Nanobody variants against a dinitrogenase iron-molybdenum cofactor biosynthesis domain-containing protein

Target sequence: MKVCIPIEGTMVSQHFGHTPEFLIVTIEDGKAVSRKVEKSPGHEPGLLPKLMASWGVTHVITGGLGRRALDMFEERNIRVISGVSGTADEALESFLGGKLVAGENMCDH

Starting nanobody (numbered sequentially along the chain): DVQLVESGGGLVQPGGSLRLSCAASESIISINQMAWYRQGPGEQRELVAVITTDGIPVYADSVKGRFTISRDNAKNMVYLLMSNLRPEDTAVYYCNRGWSAPWGQGTQVTVSS

A model of the two together, with the target as the first chain:
């Protein structure tokens, strides 16, 4: 399992497509075994969902994302948990504990 | 900081080919992505292609099927093979590991009709 969290500093980004960085976490047996921060390659329509798929991402945890990106993730069977706030570490901990609840997607188009 | 130097640009006729090279000052094997960007006259810089450490490429729709990105981790090189070039491909091409400063000088590609 590989989780992508768009981040701004330590905080979960509210704007997946415009985030400066992504936290990429590899999970094995319910434990985070690798954590990497990746710079965004930039803002190109439709490219980021393809990139996440090529990285083997299975889950996206974000504050918000655009409808096009959501559709592309769903087409690739990548699960999206949106409406998440707070630090990326808090979101990841809640996800691993089975406590992470999707909130309203606050994407500004 | 890894330094990146672009080369291989030039003047080419429509339908022609060029191979761009990006030389890194240190090992790129631990860098999860390397990318090519371009900026045409009076235009914003745009992402062209990305390649992962495992060699999986992702392309912008405007260049898919015509451009090939590759990387040689042993030589610390990233390449962009451009085929079937069009006048709209005229730009300064940049190599980087993400959308962030610093940017190199780039390499000019000019496709003249």
């Amino acid at each position: 399992m590989k989780v992508c969290i768009p981040i701004e500093g330590t905080m979960v980004s509210q704007h997946f497509g415009h985030t400066p960085e992504f936290l990429i976490v590899t999970i094995e047996d319910g434990k985070a075994v690798s954590r990497k921060v990746e710079k965004s390659p930039g803002h190109e329509p439709g490219l980021l969902p393809k990139l996440m798929a090529s990285w083997g991402v299975t889950h996206v945890i974000t504050g918000g994302l655009g409808r096009r990106a959501l559709d592309m993730f769903e087409e690739r069977n990548i699960r999206v948990i949106s409406g998440v706030s707070g630090t990326a570490d808090e979101a990841l901990e809640s996800f691993l504990g089975g406590k992470l609840v999707a909130g309203e997607n606050m994407c500004d188009h | 900081d890894v330094q990146l130097v672009e080369s291989g640009g030039g003047l080419v006729q429509p339908g022609g080919s060029l191979r761009l090279s990006c030389a890194a000052s240190e090992s790129i094997i631990s860098i999860n992505q390397m990318a090519w960007y371009r900026q045409g006259p009076g235009e914003q810089r745009e992402l062209v292609a990305v390649i992962t450490t495992d060699g999986i490429p992702v392309y912008a729709d405007s260049v898919k099927g015509r451009f090939t990105i590759s990387r040689d981790n042993a030589k610390n090189m990233v390449y962009l093979l451009m085929s079937n070039l069009r006048p709209e491909d005229t730009a300064v091409y940049y190599c980087n590991r993400g959308w962030s400063a610093p940017w190199g000088q780039g390499t000019q590609v000019t496709v003249s009709s």

Every binding outcome here is judged from the interface of a computed structure, and neither structures nor outcomes are measured.

1. G98L is predicted to be deleterious relative to the starting design. In the binder's CDR3, G98 only grazes the target's loop residues S40 and P41. With leucine there, the nanobody cannot be placed reliably on the target. A branched hydrocarbon may be a poor match for this spot, and the starting design remains the running best.

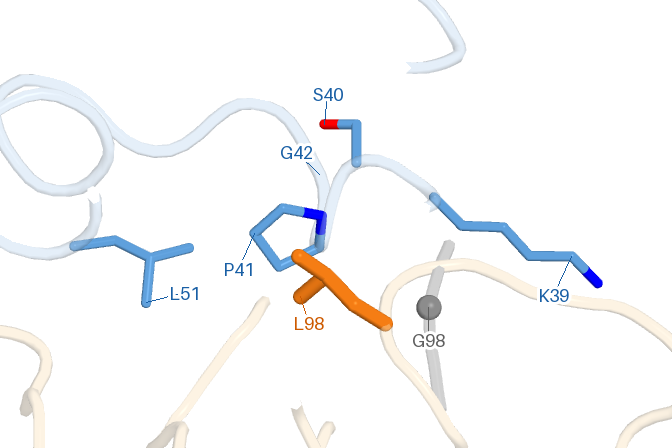
G98L overlaid on the earlier design's pose, with the old side chain in gray, the new one in orange and target residues K39, S40, P41, G42 and L51 in blue. Throughout, dashed lines are the polar contacts of just the one model drawn; the text goes by what most predictions agree on, which may be fewer bonds.

2. G98K is also predicted to be deleterious. The glycine's light touch on target S40 and P41 gives way to an uncertain binding arrangement. Lysine adds a positive charge near the target's K39, so repulsion is one possible cause.

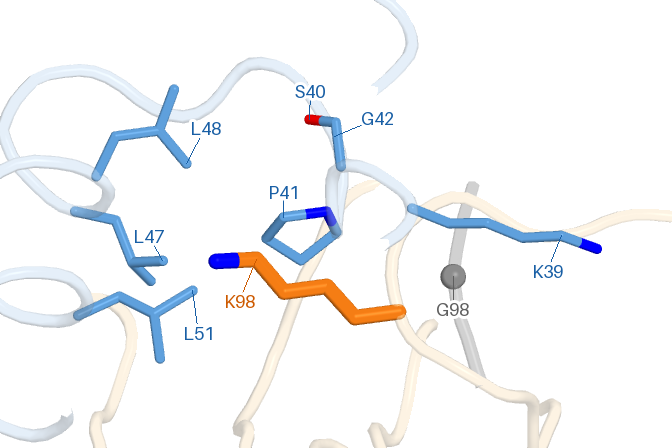
G98K superimposed on the earlier pose, with the target's K39 to G42, L47, L48 and L51.

3. For S100W, the predicted effect is deleterious. The small CDR3 serine sits at the edge of the target's K39, while the tryptophan variant has no dependable pose. The indole ring may be too large to settle there.

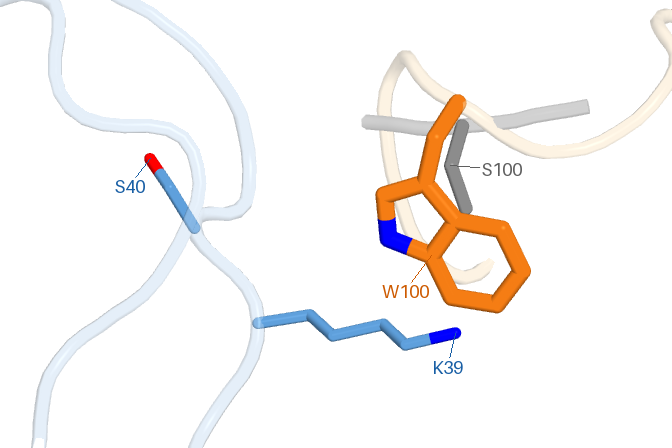
S100W beside target residues K39 and S40.

4. G98R is predicted to be deleterious. Where glycine lies lightly against target S40 and P41, arginine leaves the complex poorly defined. Its agreement with the lysine variant suggests that a long, positive side chain is unsuited to the neighborhood of target K39.

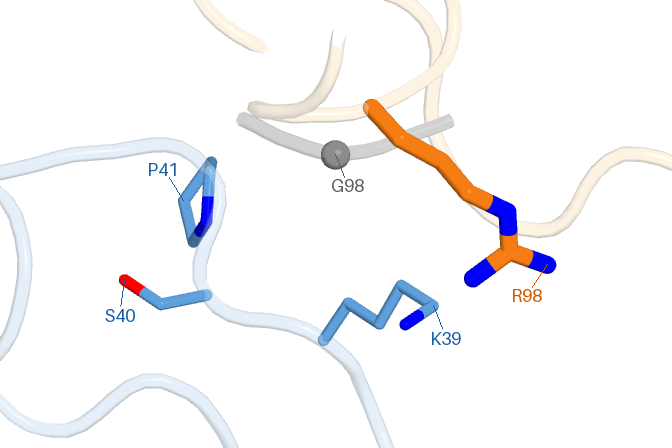
G98R with the target's K39, S40 and P41.

5. G98E is predicted to be neutral. Glutamate reaches beyond the glycine's marginal contacts to lie against target K39 and form a salt bridge with it, and binder V50 gains contact with target L47. Charge pairing may explain why this side chain is tolerated, perhaps by offsetting the cost of replacing a flexible glycine. The new contacts bring no net gain, so the running best keeps G98.

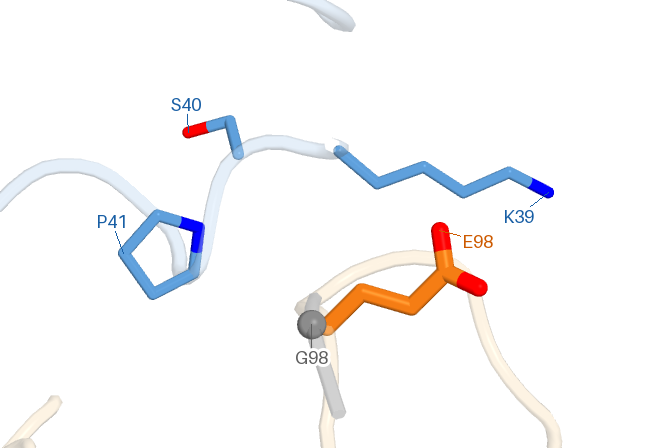
G98E alongside K39, S40 and P41 of the target.

6. N32F, in CDR1, is predicted to be deleterious. The asparagine rests against target E38 and hydrogen-bonds to it, whereas the phenylalanine variant finds no convincing placement. A plausible reason is that a bulky nonpolar ring cannot supply that hydrogen bond and makes a poor neighbor for a carboxylate.

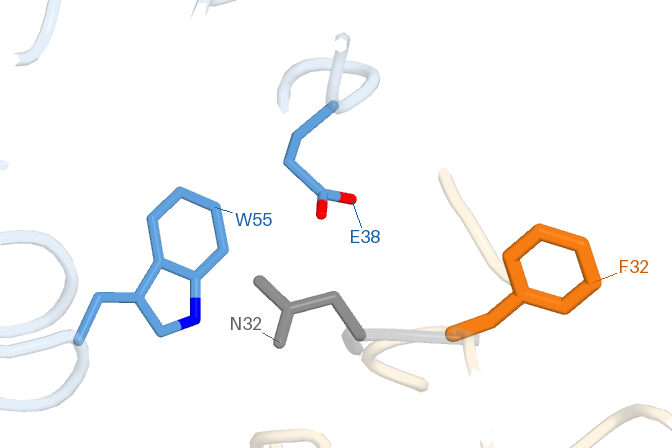
N32F laid over the earlier pose, with target residues E38 and W55.

7. The prediction for G98W is deleterious. Glycine's faint contact with target S40 and P41 is replaced by no trustworthy binding geometry. Leucine, lysine, arginine and tryptophan all fare poorly here, which suggests that added bulk is costly unless something like glutamate's salt bridge compensates.

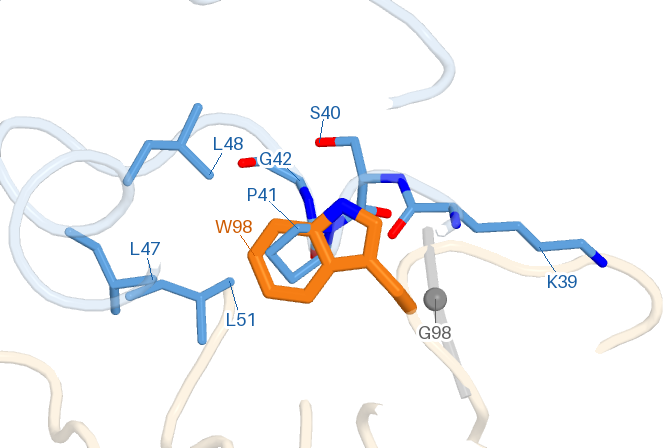
G98W on the earlier design's pose, among target residues K39 to G42, L47, L48 and L51.

8. W99P is predicted to be beneficial. The CDR3 tryptophan contacts target G42, and its backbone hydrogen-bonds to the backbone of target S40. Proline gives up that bond and nestles against both P41 and G42. Its compact ring restricts the backbone and may hold CDR3 in a shape that complements this target loop. W99P is carried forward in the running best.

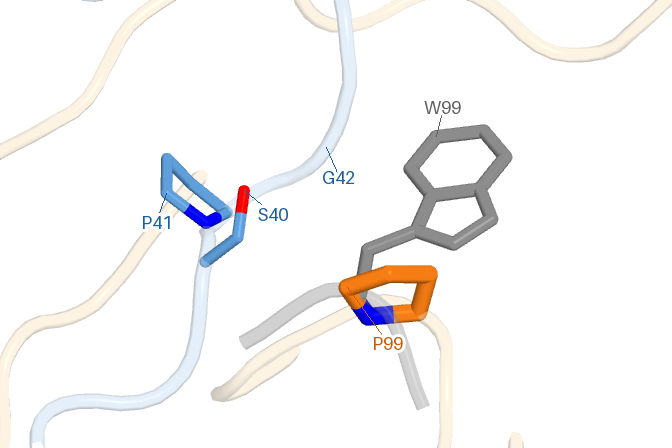
W99P next to the target's S40, P41 and G42.

9. Against the new running best, P99A is predicted to be deleterious. Alanine restores the backbone bond to target S40 and still touches P41, but loses G42. Elsewhere, binder N32 regains its contact and hydrogen bond with target E38, and binder Q33 meets target W55. In exchange, binder L47 loses target E44, binder V50 loses target P41, and binder Y59 loses its backbone hydrogen bond to target K50. These scattered shifts suggest that proline influences how the whole nanobody sits.

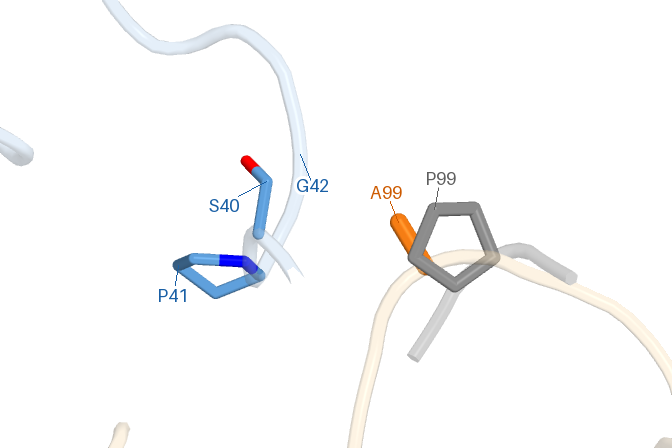
P99A with target residues S40, P41 and G42.

10. P99L is predicted to be strongly deleterious. Proline fits against target P41 and G42, but with leucine no reliable complex emerges. Hydrophobic character alone seems unable to stand in for the ring's shape and rigidity.

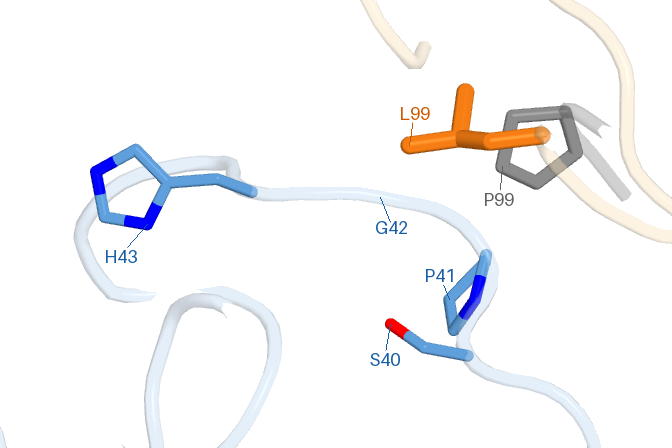
P99L near S40, P41, G42 and H43 of the target.

11. I29L is predicted to be neutral. Neither side chain makes a lasting contact with the target from this CDR1 position, consistent with a conservative change outside the interface. The running best retains I29.

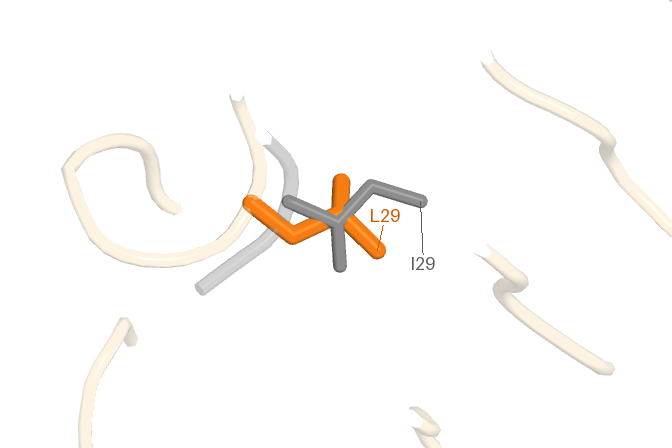
I29L, with no target residue near enough to draw.

12. I31K, also in CDR1, is predicted to be beneficial. Neither isoleucine nor lysine engages the target consistently, so the contacts do not explain the gain. The running best now carries I31K+W99P.

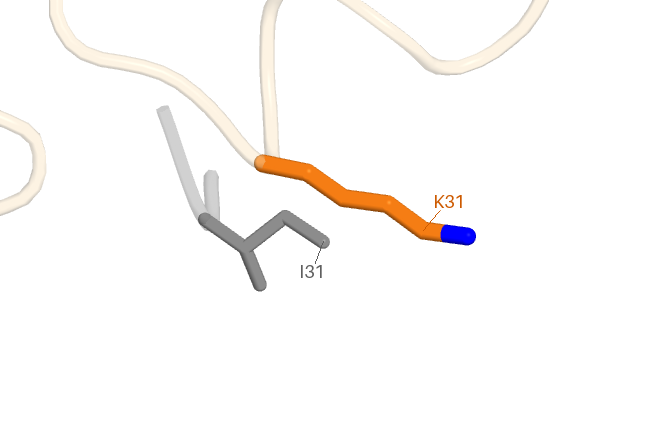
I31K in close-up, with no target residue within drawing range.

13. For Y59R, the predicted effect is deleterious. This CDR2 position makes a backbone hydrogen bond to target K50 with either side chain, so no lost contact accounts for the result. Extra positive charge near that lysine could contribute, though this is conjecture.

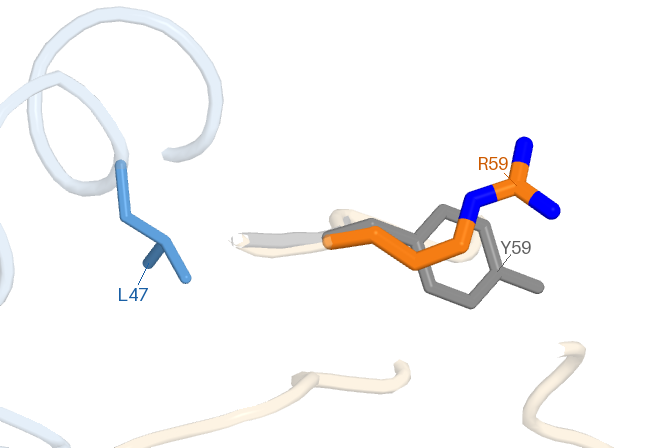
Y59R with the target's L47.

14. K31G is predicted to be neutral. Glycine, like lysine, has no persistent target contact, although binder K64 now comes near the similarly charged target K50. Since glycine serves about as well, the earlier gain at position 31 may owe more to removing isoleucine than to adding a charge. K31 stays in the running best.

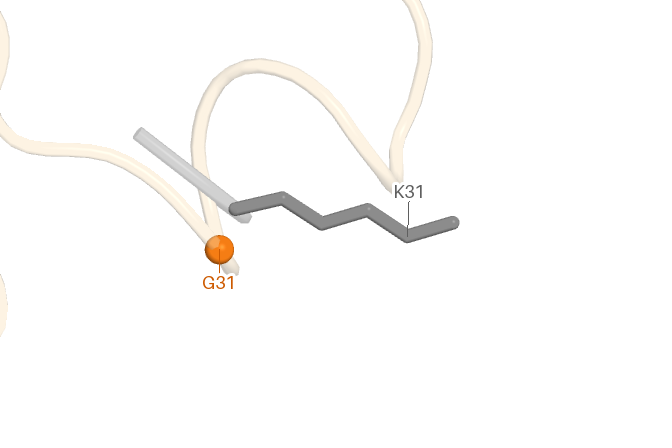
K31G, with no target residue close enough to appear.

15. P99I is predicted to be deleterious. Isoleucine keeps the contact with target G42 and recovers the backbone bond to S40, but no longer rests on P41. Added contacts of binder Q33 with target W55 and binder Y37 with target P41 do not make up the difference. Tryptophan, alanine and isoleucine all form the S40 bond and all trail proline, suggesting that loop shape matters more than that bond.

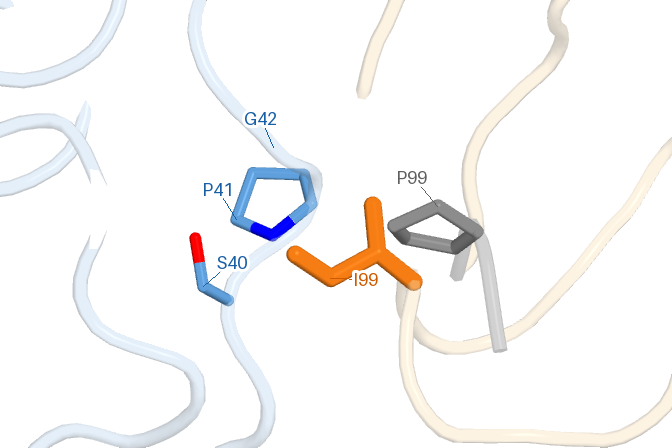
P99I beside target S40, P41 and G42.

16. Q33M is predicted to be beneficial. In the running best, this CDR1 glutamine lies against target L51. Methionine keeps that contact and also reaches target P41 and W55, spanning the loop and the helix. A flexible, nonpolar side chain probably suits this hydrophobic patch better than a polar amide does. The running best becomes I31K+Q33M+W99P.

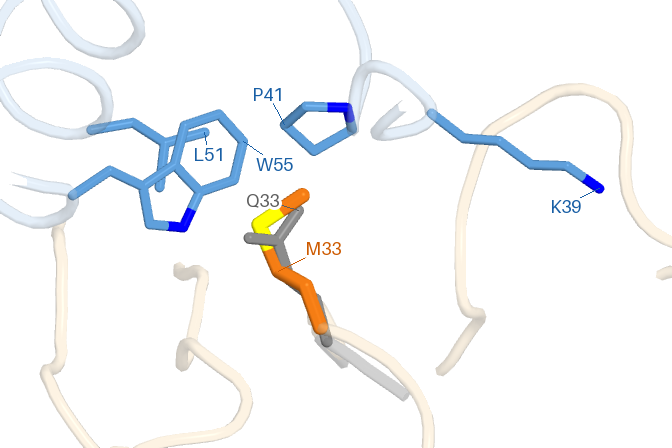
Q33M among the target's K39, P41, L51 and W55.

17. T52S, in CDR2, is predicted to be deleterious. Threonine brushes L51, S54 and W55 on the target helix, whereas serine brushes only W55, and binder I56 loses its contact with target S54. The threonine methyl group may help seat CDR2 against the helix despite its light touch.

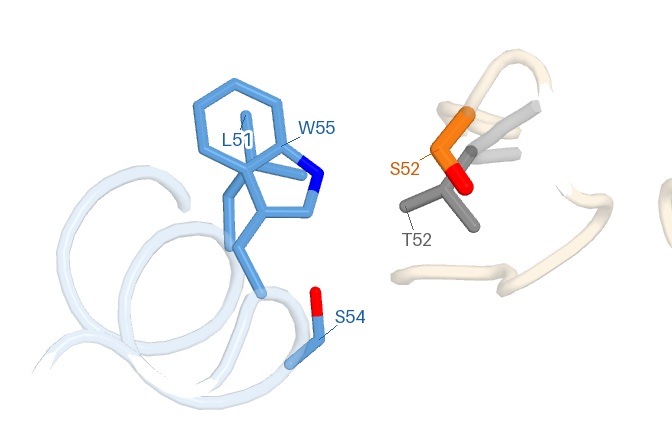
T52S with target residues L51, S54 and W55.

18. M33Y is predicted to be strongly deleterious. Methionine fits against target P41, L51 and W55, while the tyrosine variant cannot be positioned with any certainty. A rigid ring with a polar tip probably cannot follow the contours that methionine's flexible chain does.

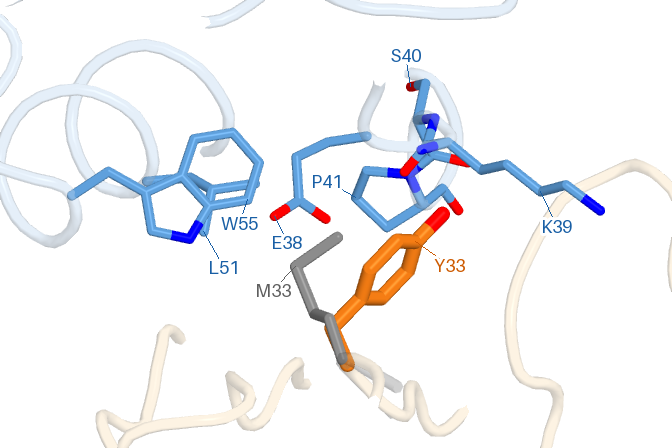
M33Y overlaid on the earlier pose, with the target's E38 to P41, L51 and W55.

The best design overall is I31K+Q33M+W99P. It is predicted to bind far better than the starting nanobody, and its interface is modelled with moderate confidence.

Final sequence: DVQLVESGGGLVQPGGSLRLSCAASESIISKNMMAWYRQGPGEQRELVAVITTDGIPVYADSVKGRFTISRDNAKNMVYLLMSNLRPEDTAVYYCNRGPSAPWGQGTQVTVSS

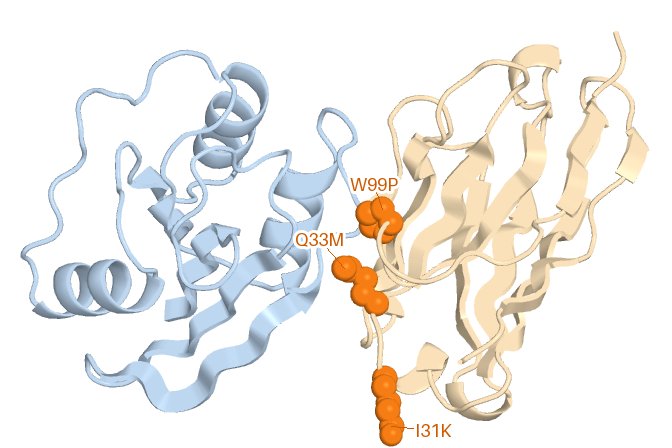
The whole final complex, with the target in pale blue, the binder in pale orange and the side chains that differ from the start as orange spheres.

The predictions favor a binder that covers the target's P41 loop and the neighboring helix with well-fitted nonpolar side chains. Among the residues tried, that means proline at binder position 99 against target P41 and G42, and methionine at 33 across target P41, L51 and W55. In CDR2, binder V50 meets target P41 and L47, V58 meets target L47, K50 and L51, and I56 meets target S54, with threonine preferred over serine at 52. From the framework, binder L47 covers target P41, E44 and L47, and A60 touches target E44.

Polar contacts complete the modelled interface. Binder Y37 rests on target P41 and hydrogen-bonds to its backbone, binder Y59 makes a backbone hydrogen bond to target K50, and binder D61 forms salt bridges with target K50 and R68. Binder E46 remains near the like-charged target E44. The framework positions, along with V50, I56 and V58, are unvaried, so their roles rest on modelled contacts alone.

The predictions favor keeping binder G98, with glutamate tolerated, and lysine or glycine over isoleucine at 31. They disfavor large hydrophobic or positive side chains at 98, replacing proline at 99 even when a backbone bond returns, arginine at 59, and the aromatic changes tried at 32, 33 and 100.